The starting design was an 84-residue helical minibinder set against the transcription elongation factor GreA from Coriobacteriales. Every structure and binding outcome here was computed, not measured.

Target: MEANEIVLTPEGRQKLVDELDWRETTLSKEIVERIKIARDFGDLSENSEYDDAKDEQAKNAARIVEIQAILANAQEVKATGHSLTVSIGSSVSLVDADGVATDVSLVGTTETNSLEHKISNESPVGHAIIGRAEGETVEVTMPSGTVRAYTITKVSR

Starting binder: SAEDDLLELRIWAEMLLNVLEKAEKRGEMSPEDAEIYREIVLSIYEEGLRTGEYKEYIAKLKIVAKEVIAQIKAQKALQAAAAQ

A model of the two together, with the target as the first chain:
């Protein structure tokens, strides 16, 4: 397990805490009732509702364990005594809504496309993060029209 | 408690609707019969919500469930006999 590569913003952490609570309380209670009622349908060997409810129970349990592991091992966004802002030449760590971290270097337009994780300040992501500081969350509209949220976890030169 | 009974009423209705959908897709119930039972289930559920008599309407859903399961079993038996 590569737990030390997981980074969460306060907002990302809170979303997982809220999901965990919902899965441990509301969803678990509903699944237990579903299993109970599926038994009342009669012959369980011919009742796919029982099998479906048991599958949902297993999926819920697995997700609970996954969230607990993320929360136990994740690194929080570190506060700094002063903020660096993203500019051309910056190295920027980004975390999406799913907790996936990506490192990018912000470069001029002529330096893109041939380089390792180097993005232009004119790209959708580059445009959204320029001038922003560590700890800020930005929404990026992709060329497809899809909106994606990224949180800036580190800014360096 | 009334909150628990409401949850039970809702889940009974949801499970019956799921059973009906699957039965229709599998050819274990005609589209016409599945629609009739769907309307009955929804009517019972909505009346249970309106009246707050959750236990009474849970009992009605249990009766409907027995009828639906019996019809599905009868159709499965006919299909098995026809396949021989």

The binder's first helix lay along a target helix. Its I11, W12 and M15 gathered around target I37, while W12, M15, L16, V19 and, from the third helix, I69 surrounded target F41. Salt bridges flanked this hydrophobic center, joining binder D4 to target K29, R10 to target E30, and K22 to target E49 and D52. This design was the first baseline, the best so far, on which each trial's binder mutations were made.

## Trial 1: M15H, R26A

With M15H and R26A, predicted binding weakened. M15 had reached target R34, I37, A38, F41 and E49; the shorter, rigid histidine kept all but R34. R26 had only grazed target S48, and alanine made no steady contact. Reduced packing may explain the decline, and the baseline stayed.

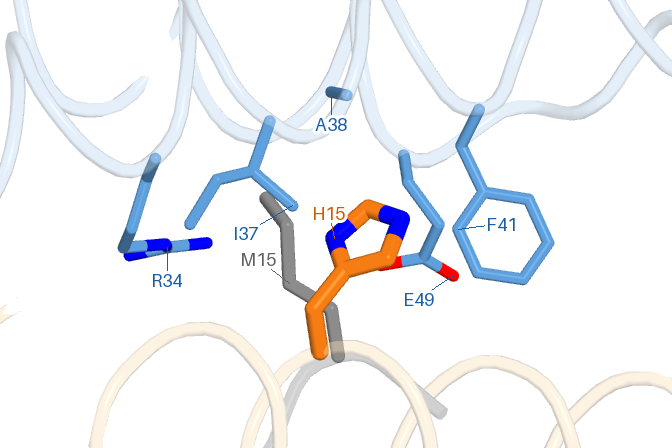
M15H near target R34, I37, A38, F41 and E49, with the old side chain gray, the new one orange and target residues blue. In every panel, a dashed line is a polar contact in that particular model; the text counts only contacts that most of the models share.

## Trial 2: W12T, A65I

W12T with A65I was a probable improvement. Threonine kept tryptophan's contact with target I37 but gave up D40 and F41. On the third helix, isoleucine reached those same two residues, where alanine had made no steady contact, and binder K62 gained a salt bridge to target D40. The mutations may have been complementary, one vacating space that the other filled. Both entered the baseline.

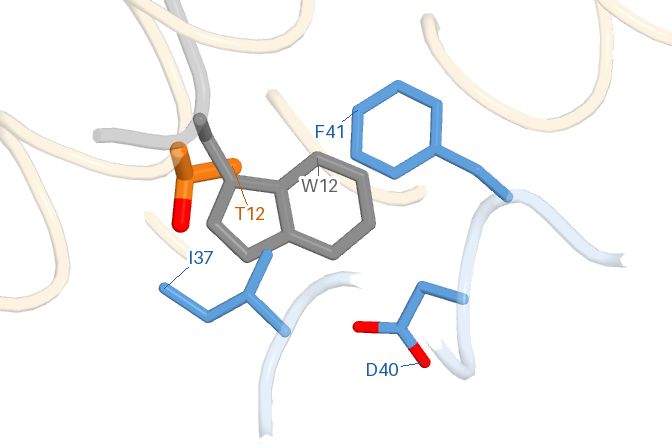
W12T with target I37, D40 and F41.

## Trial 3: R10Y, M15E, V19M

For R10Y, M15E and V19M, the prediction was a large regression from the baseline. The variant could not be placed reliably, so any explanation rests on the earlier structure. There, tyrosine would remove the salt bridge to target E30, glutamate would bring charge against target I37 and F41, and methionine might crowd valine's place beside F41.

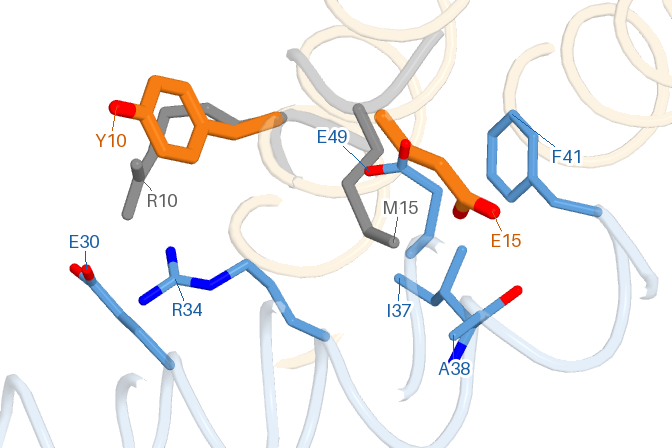
M15E and R10Y laid onto the earlier pose, near target E30, R34, I37 and F41.

## Trial 4: T12Y, M29I

With T12Y and M29I, modelled binding held steady. Tyrosine kept the contact with target I37 and added a hydrogen bond to target D40, but binder K62 and I65 both lost hold of D40, suggesting an even trade. Binder loop position 29 made no steady contact either way. Neither mutation was kept.

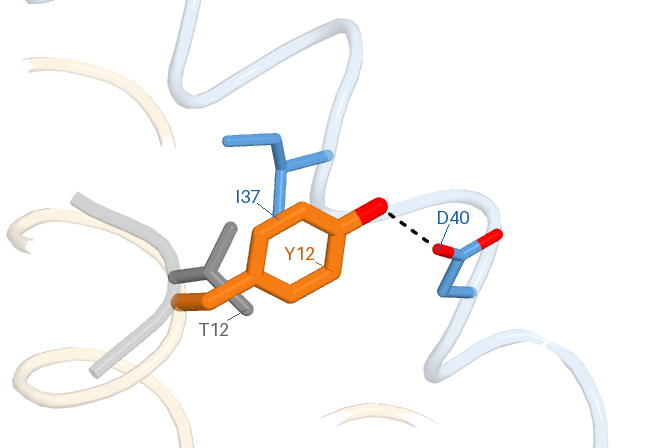
T12Y with target I37 and D40.

## Trial 5: E8Q, L16F, I72L

E8Q, L16F and I72L together were a probable impairment. Glutamine relieved a like-charge pairing with target E33 while still touching I37. However, phenylalanine only brushed target F41, which L16 had rested against, and position 72 lost its faint contact with target L44. Binder K62 and I65 also packed less against target D40. Looser packing plausibly outweighed the charge relief.

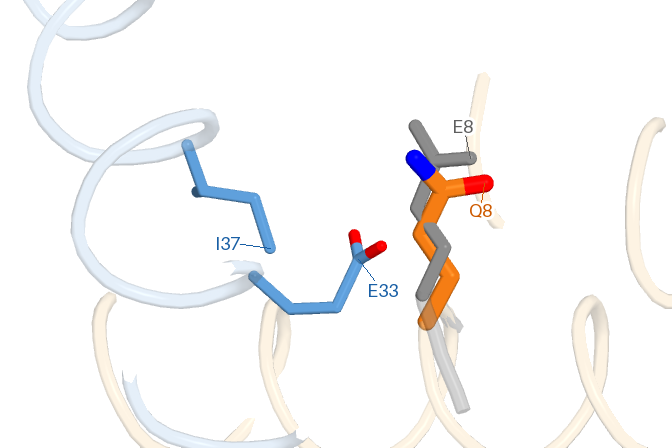
E8Q with target E33 and I37.

## Trial 6: T12Y, M15I, I65M

T12Y, M15I and I65M were predicted to fall behind the baseline. Tyrosine again hydrogen-bonded to target D40, and binder K62 again lost its salt bridge there. M65 kept isoleucine's partners, while the branched I15 exchanged target A38 for E49. Since tyrosine had been tolerated earlier, suspicion fell on the other two mutations, though neither was isolated.

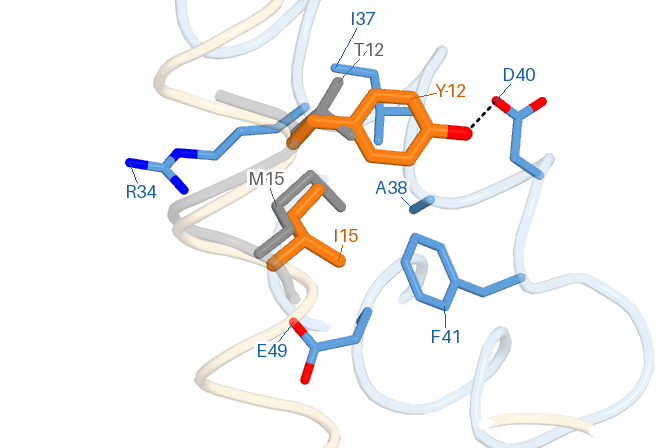
M15I and T12Y near target R34, I37, A38, D40 and F41.

## Trial 7: M15W, I72M

With M15W and I72M, computed binding weakened. Tryptophan gained target E49 but lost R34 and F41, and M72 made no steady contact with target L44. Binder I11 also came away from target I37, and L16 from target F41, suggesting that the bulky ring unseated its neighbors.

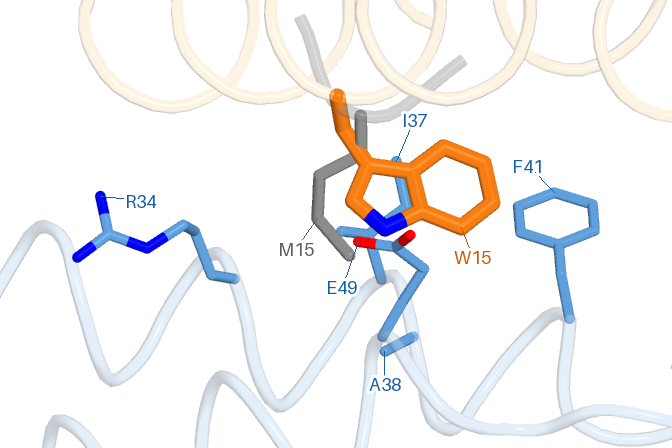
M15W with target R34, I37, A38, F41 and E49.

## Trial 8: L7E, I65F, I69R

L7E, I65F and I69R were a probable large impairment. Glutamate lost leucine's contacts with target K29 and E33. F65 retained target F41 but not D40, and R69 traded packing against target F41 and L44 for a hydrogen bond to the F41 backbone. Binder M15 and L16 left that ring too. Charged side chains seemed poor substitutes for the lost hydrophobic cover.

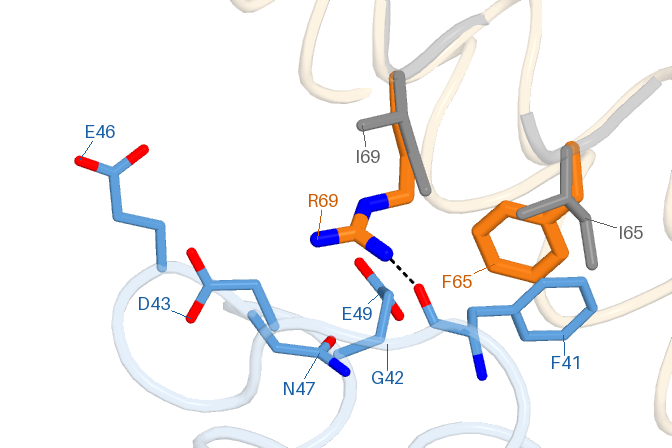
I69R and I65F near target F41, G42 and D43, with the old binder laid onto the new pose.

## Trial 9: L7D, E8D, T12N

For L7D, E8D and T12N, the model gave a steep drop from the baseline. D7 lost target K29 and E33, and the shorter D8 lost target I37 while remaining near the like-charged E33. Asparagine still touched I37, as threonine had. The aspartates probably removed packing while leaving negative charge facing an acidic surface.

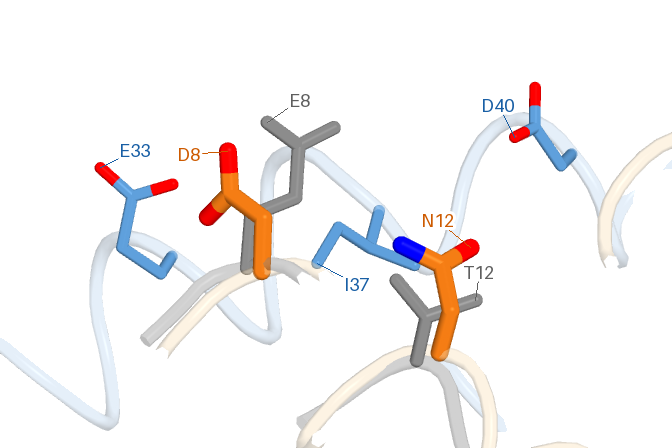
E8D and T12N with target E33, I37 and D40.

## Trial 10: K22E, K76E

With K22E and K76E, predicted binding weakened sharply, and no trustworthy pose emerged. In the baseline, K22 paired with target E49 and D52, while K76 lay lightly against target L44 and S45. Reversing both charges beside this acidic region would be expected to turn attraction into repulsion.

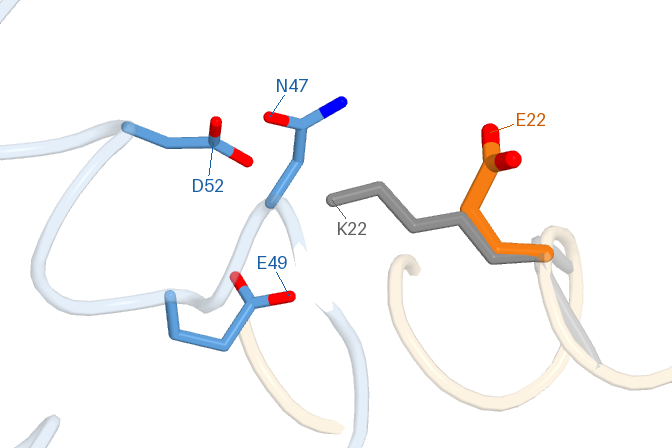
K22E laid onto the earlier pose, near target N47, E49 and D52.

## Trial 11: D4G, I11P, M15F

D4G, I11P and M15F were a probable major impairment. Glycine removed the salt bridge to target K29, proline lost target I37, and phenylalanine exchanged target R34 for E49. Binder R10 also lost its bridge to target E30. Glycine loosens helices and proline interrupts their backbone hydrogen bonds, so the main binding helix may have been distorted.

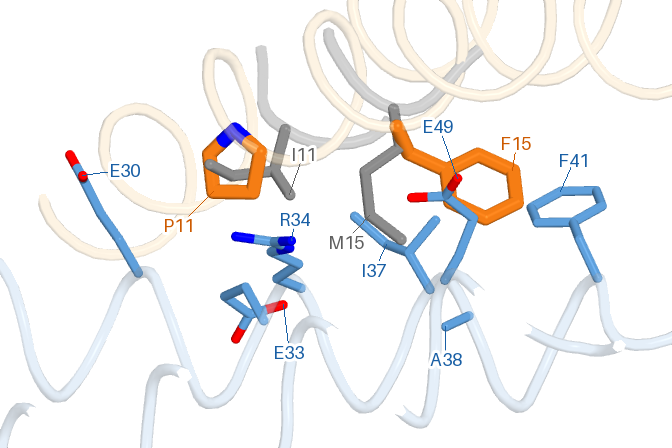
M15F and I11P near target E30, E33, R34, I37 and F41.

## Trial 12: I11L, L16F, K22L

I11L, L16F and K22L were predicted to fall far below the baseline. L11 kept all of isoleucine's partners, but F16 again made only glancing contact with target F41. L22 gave up the salt bridges to target E49 and D52 and merely skimmed S48. Losing those bridges without compensation, along with poorer packing, was a plausible cause.

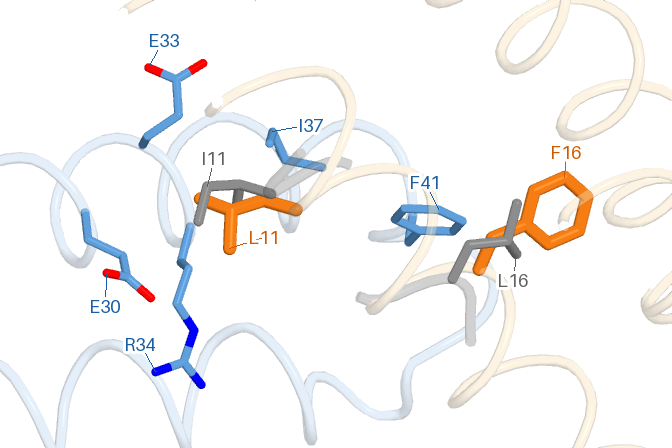
I11L and L16F with target E30, E33, R34, I37 and F41.

## Trial 13: M15Q, E28T, Y37F

With M15Q, E28T and Y37F, predicted binding improved. Glutamine, similar to methionine in reach, kept contact with target I37, A38 and F41, added E49, and hydrogen-bonded to the backbone of R34 and A38. In the binder's loop, T28 hydrogen-bonded to target E46, which the like-charged glutamate had not engaged. Binder position 37 stayed off the interface.

Binder N18 gained a hydrogen bond to target E49, while K22 lost its salt bridges and lay by target E46 and S48. The new hydrogen bonds may have more than covered that loss, although no single mutation could be credited. All three entered the baseline.

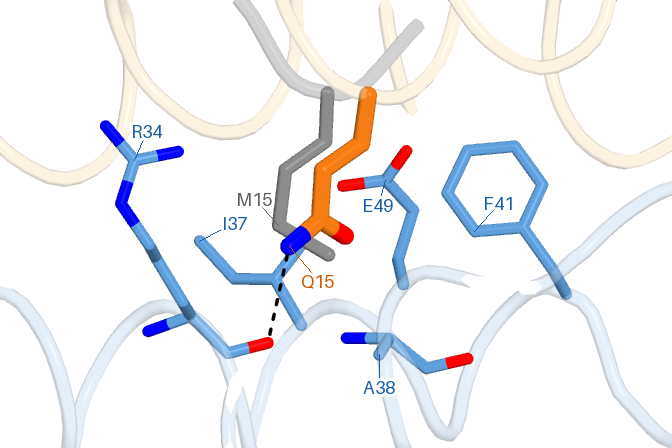
M15Q with target R34, I37, A38, F41 and E49.

## Trial 14: E8R, E35K, I69V

E8R, E35K and I69V were a probable wash. Arginine turned the like-charge pairing with target E33 into a salt bridge and kept touching I37. Valine preserved isoleucine's contacts with target F41 and L44, and binder position 35 remained away from the target. The contacts did not explain why the bridge brought no gain.

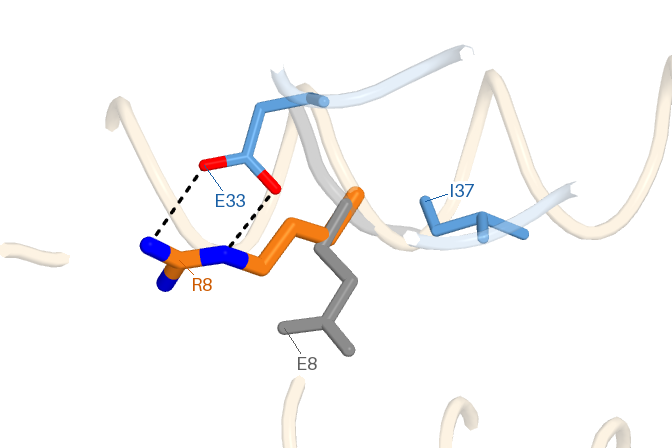
E8R with target E33 and I37.

## Trial 15: E8R, E21G, K22S

For E8R, E21G and K22S, the prediction was essentially no change from the baseline. R8 again paired with target E33, and binder position 21 had no steady partner before or after. Serine replaced lysine's hydrogen bond to target S48 with one to the E46 backbone. With its salt bridges already gone, K22 was apparently replaceable.

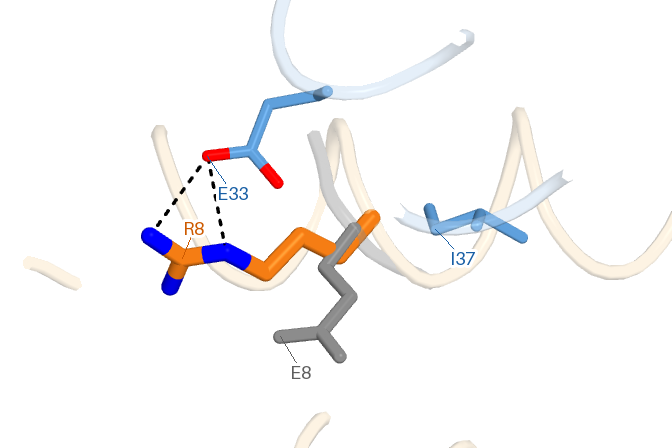
E8R beside target E33 and I37.

## Trial 16: E8R, K22S

With E8R and K22S alone, modelled binding held steady, suggesting that E21G had mattered little. S22 again bonded to the backbone of target E46. R8 bridged to target E33 but also approached the positive K36, which may have offset the attraction in this variant.

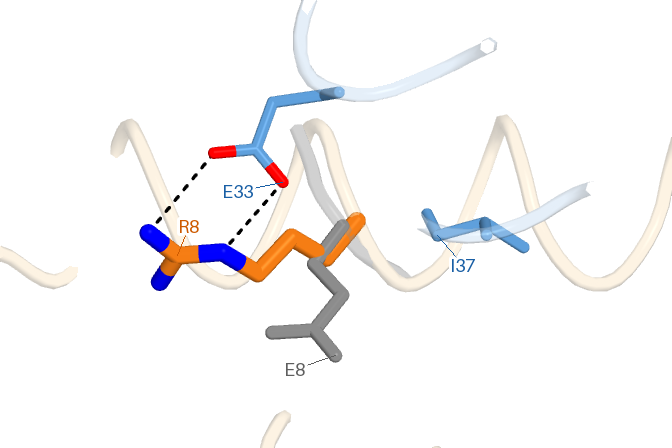
E8R near target E33 and I37.

## Trial 17: E8R, E46A

E8R with E46A was a probable wash. The binder's own position 46, on its second helix, made no steady contact as glutamate or alanine. R8 once more paired with target E33 and touched I37, yet the baseline stood. An exposed salt bridge may gain little over leaving both charges in water.

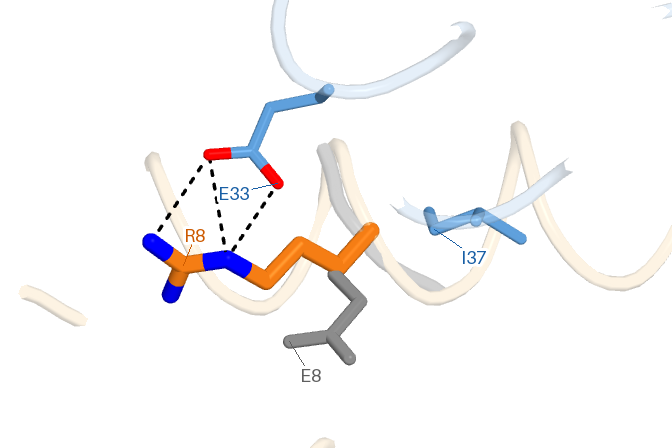
E8R shown with target E33 and I37.

## The resulting design

The best design came from trial 13 and carried W12T, M15Q, E28T, Y37F and A65I. Its interface was modelled with confidence, and its predicted binding was far better than the start's.

Final binder: SAEDDLLELRITAEQLLNVLEKAEKRGTMSPEDAEIFREIVLSIYEEGLRTGEYKEYIAKLKIVIKEVIAQIKAQKALQAAAAQ

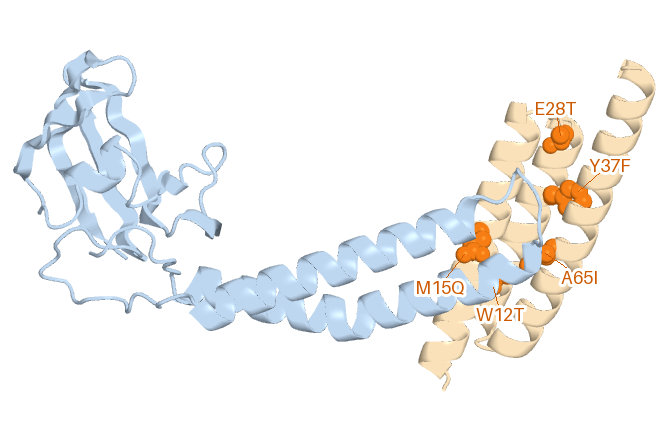
The final complex, with the target pale blue, the binder pale orange and side chains that differ from the start as orange spheres.

## What the target wants

The predictions favor hydrophobic cover over target I37 and F41, supplied by aliphatic side chains at binder positions 11, 16, 19, 65 and 69, with L7 extending along the helix. Position 12 can be small when I65 is present. At position 15 they favor glutamine, which both packs and bonds to the target backbone; variants with rings, isoleucine or glutamate there all fared worse.

Around this center, they favor D4 facing target K29, R10 facing E30 and K62 facing D40, with polar N18 and T28 meeting target E49 and E46, and K76 also pairing with E46. Position 8 accepts either glutamate or arginine.

They disfavor acids at binder positions 7, 22 and 76, phenylalanine at 16, arginine at 69 and proline within the first helix. Because every trial combined mutations, these preferences remain inferences from groups of changes.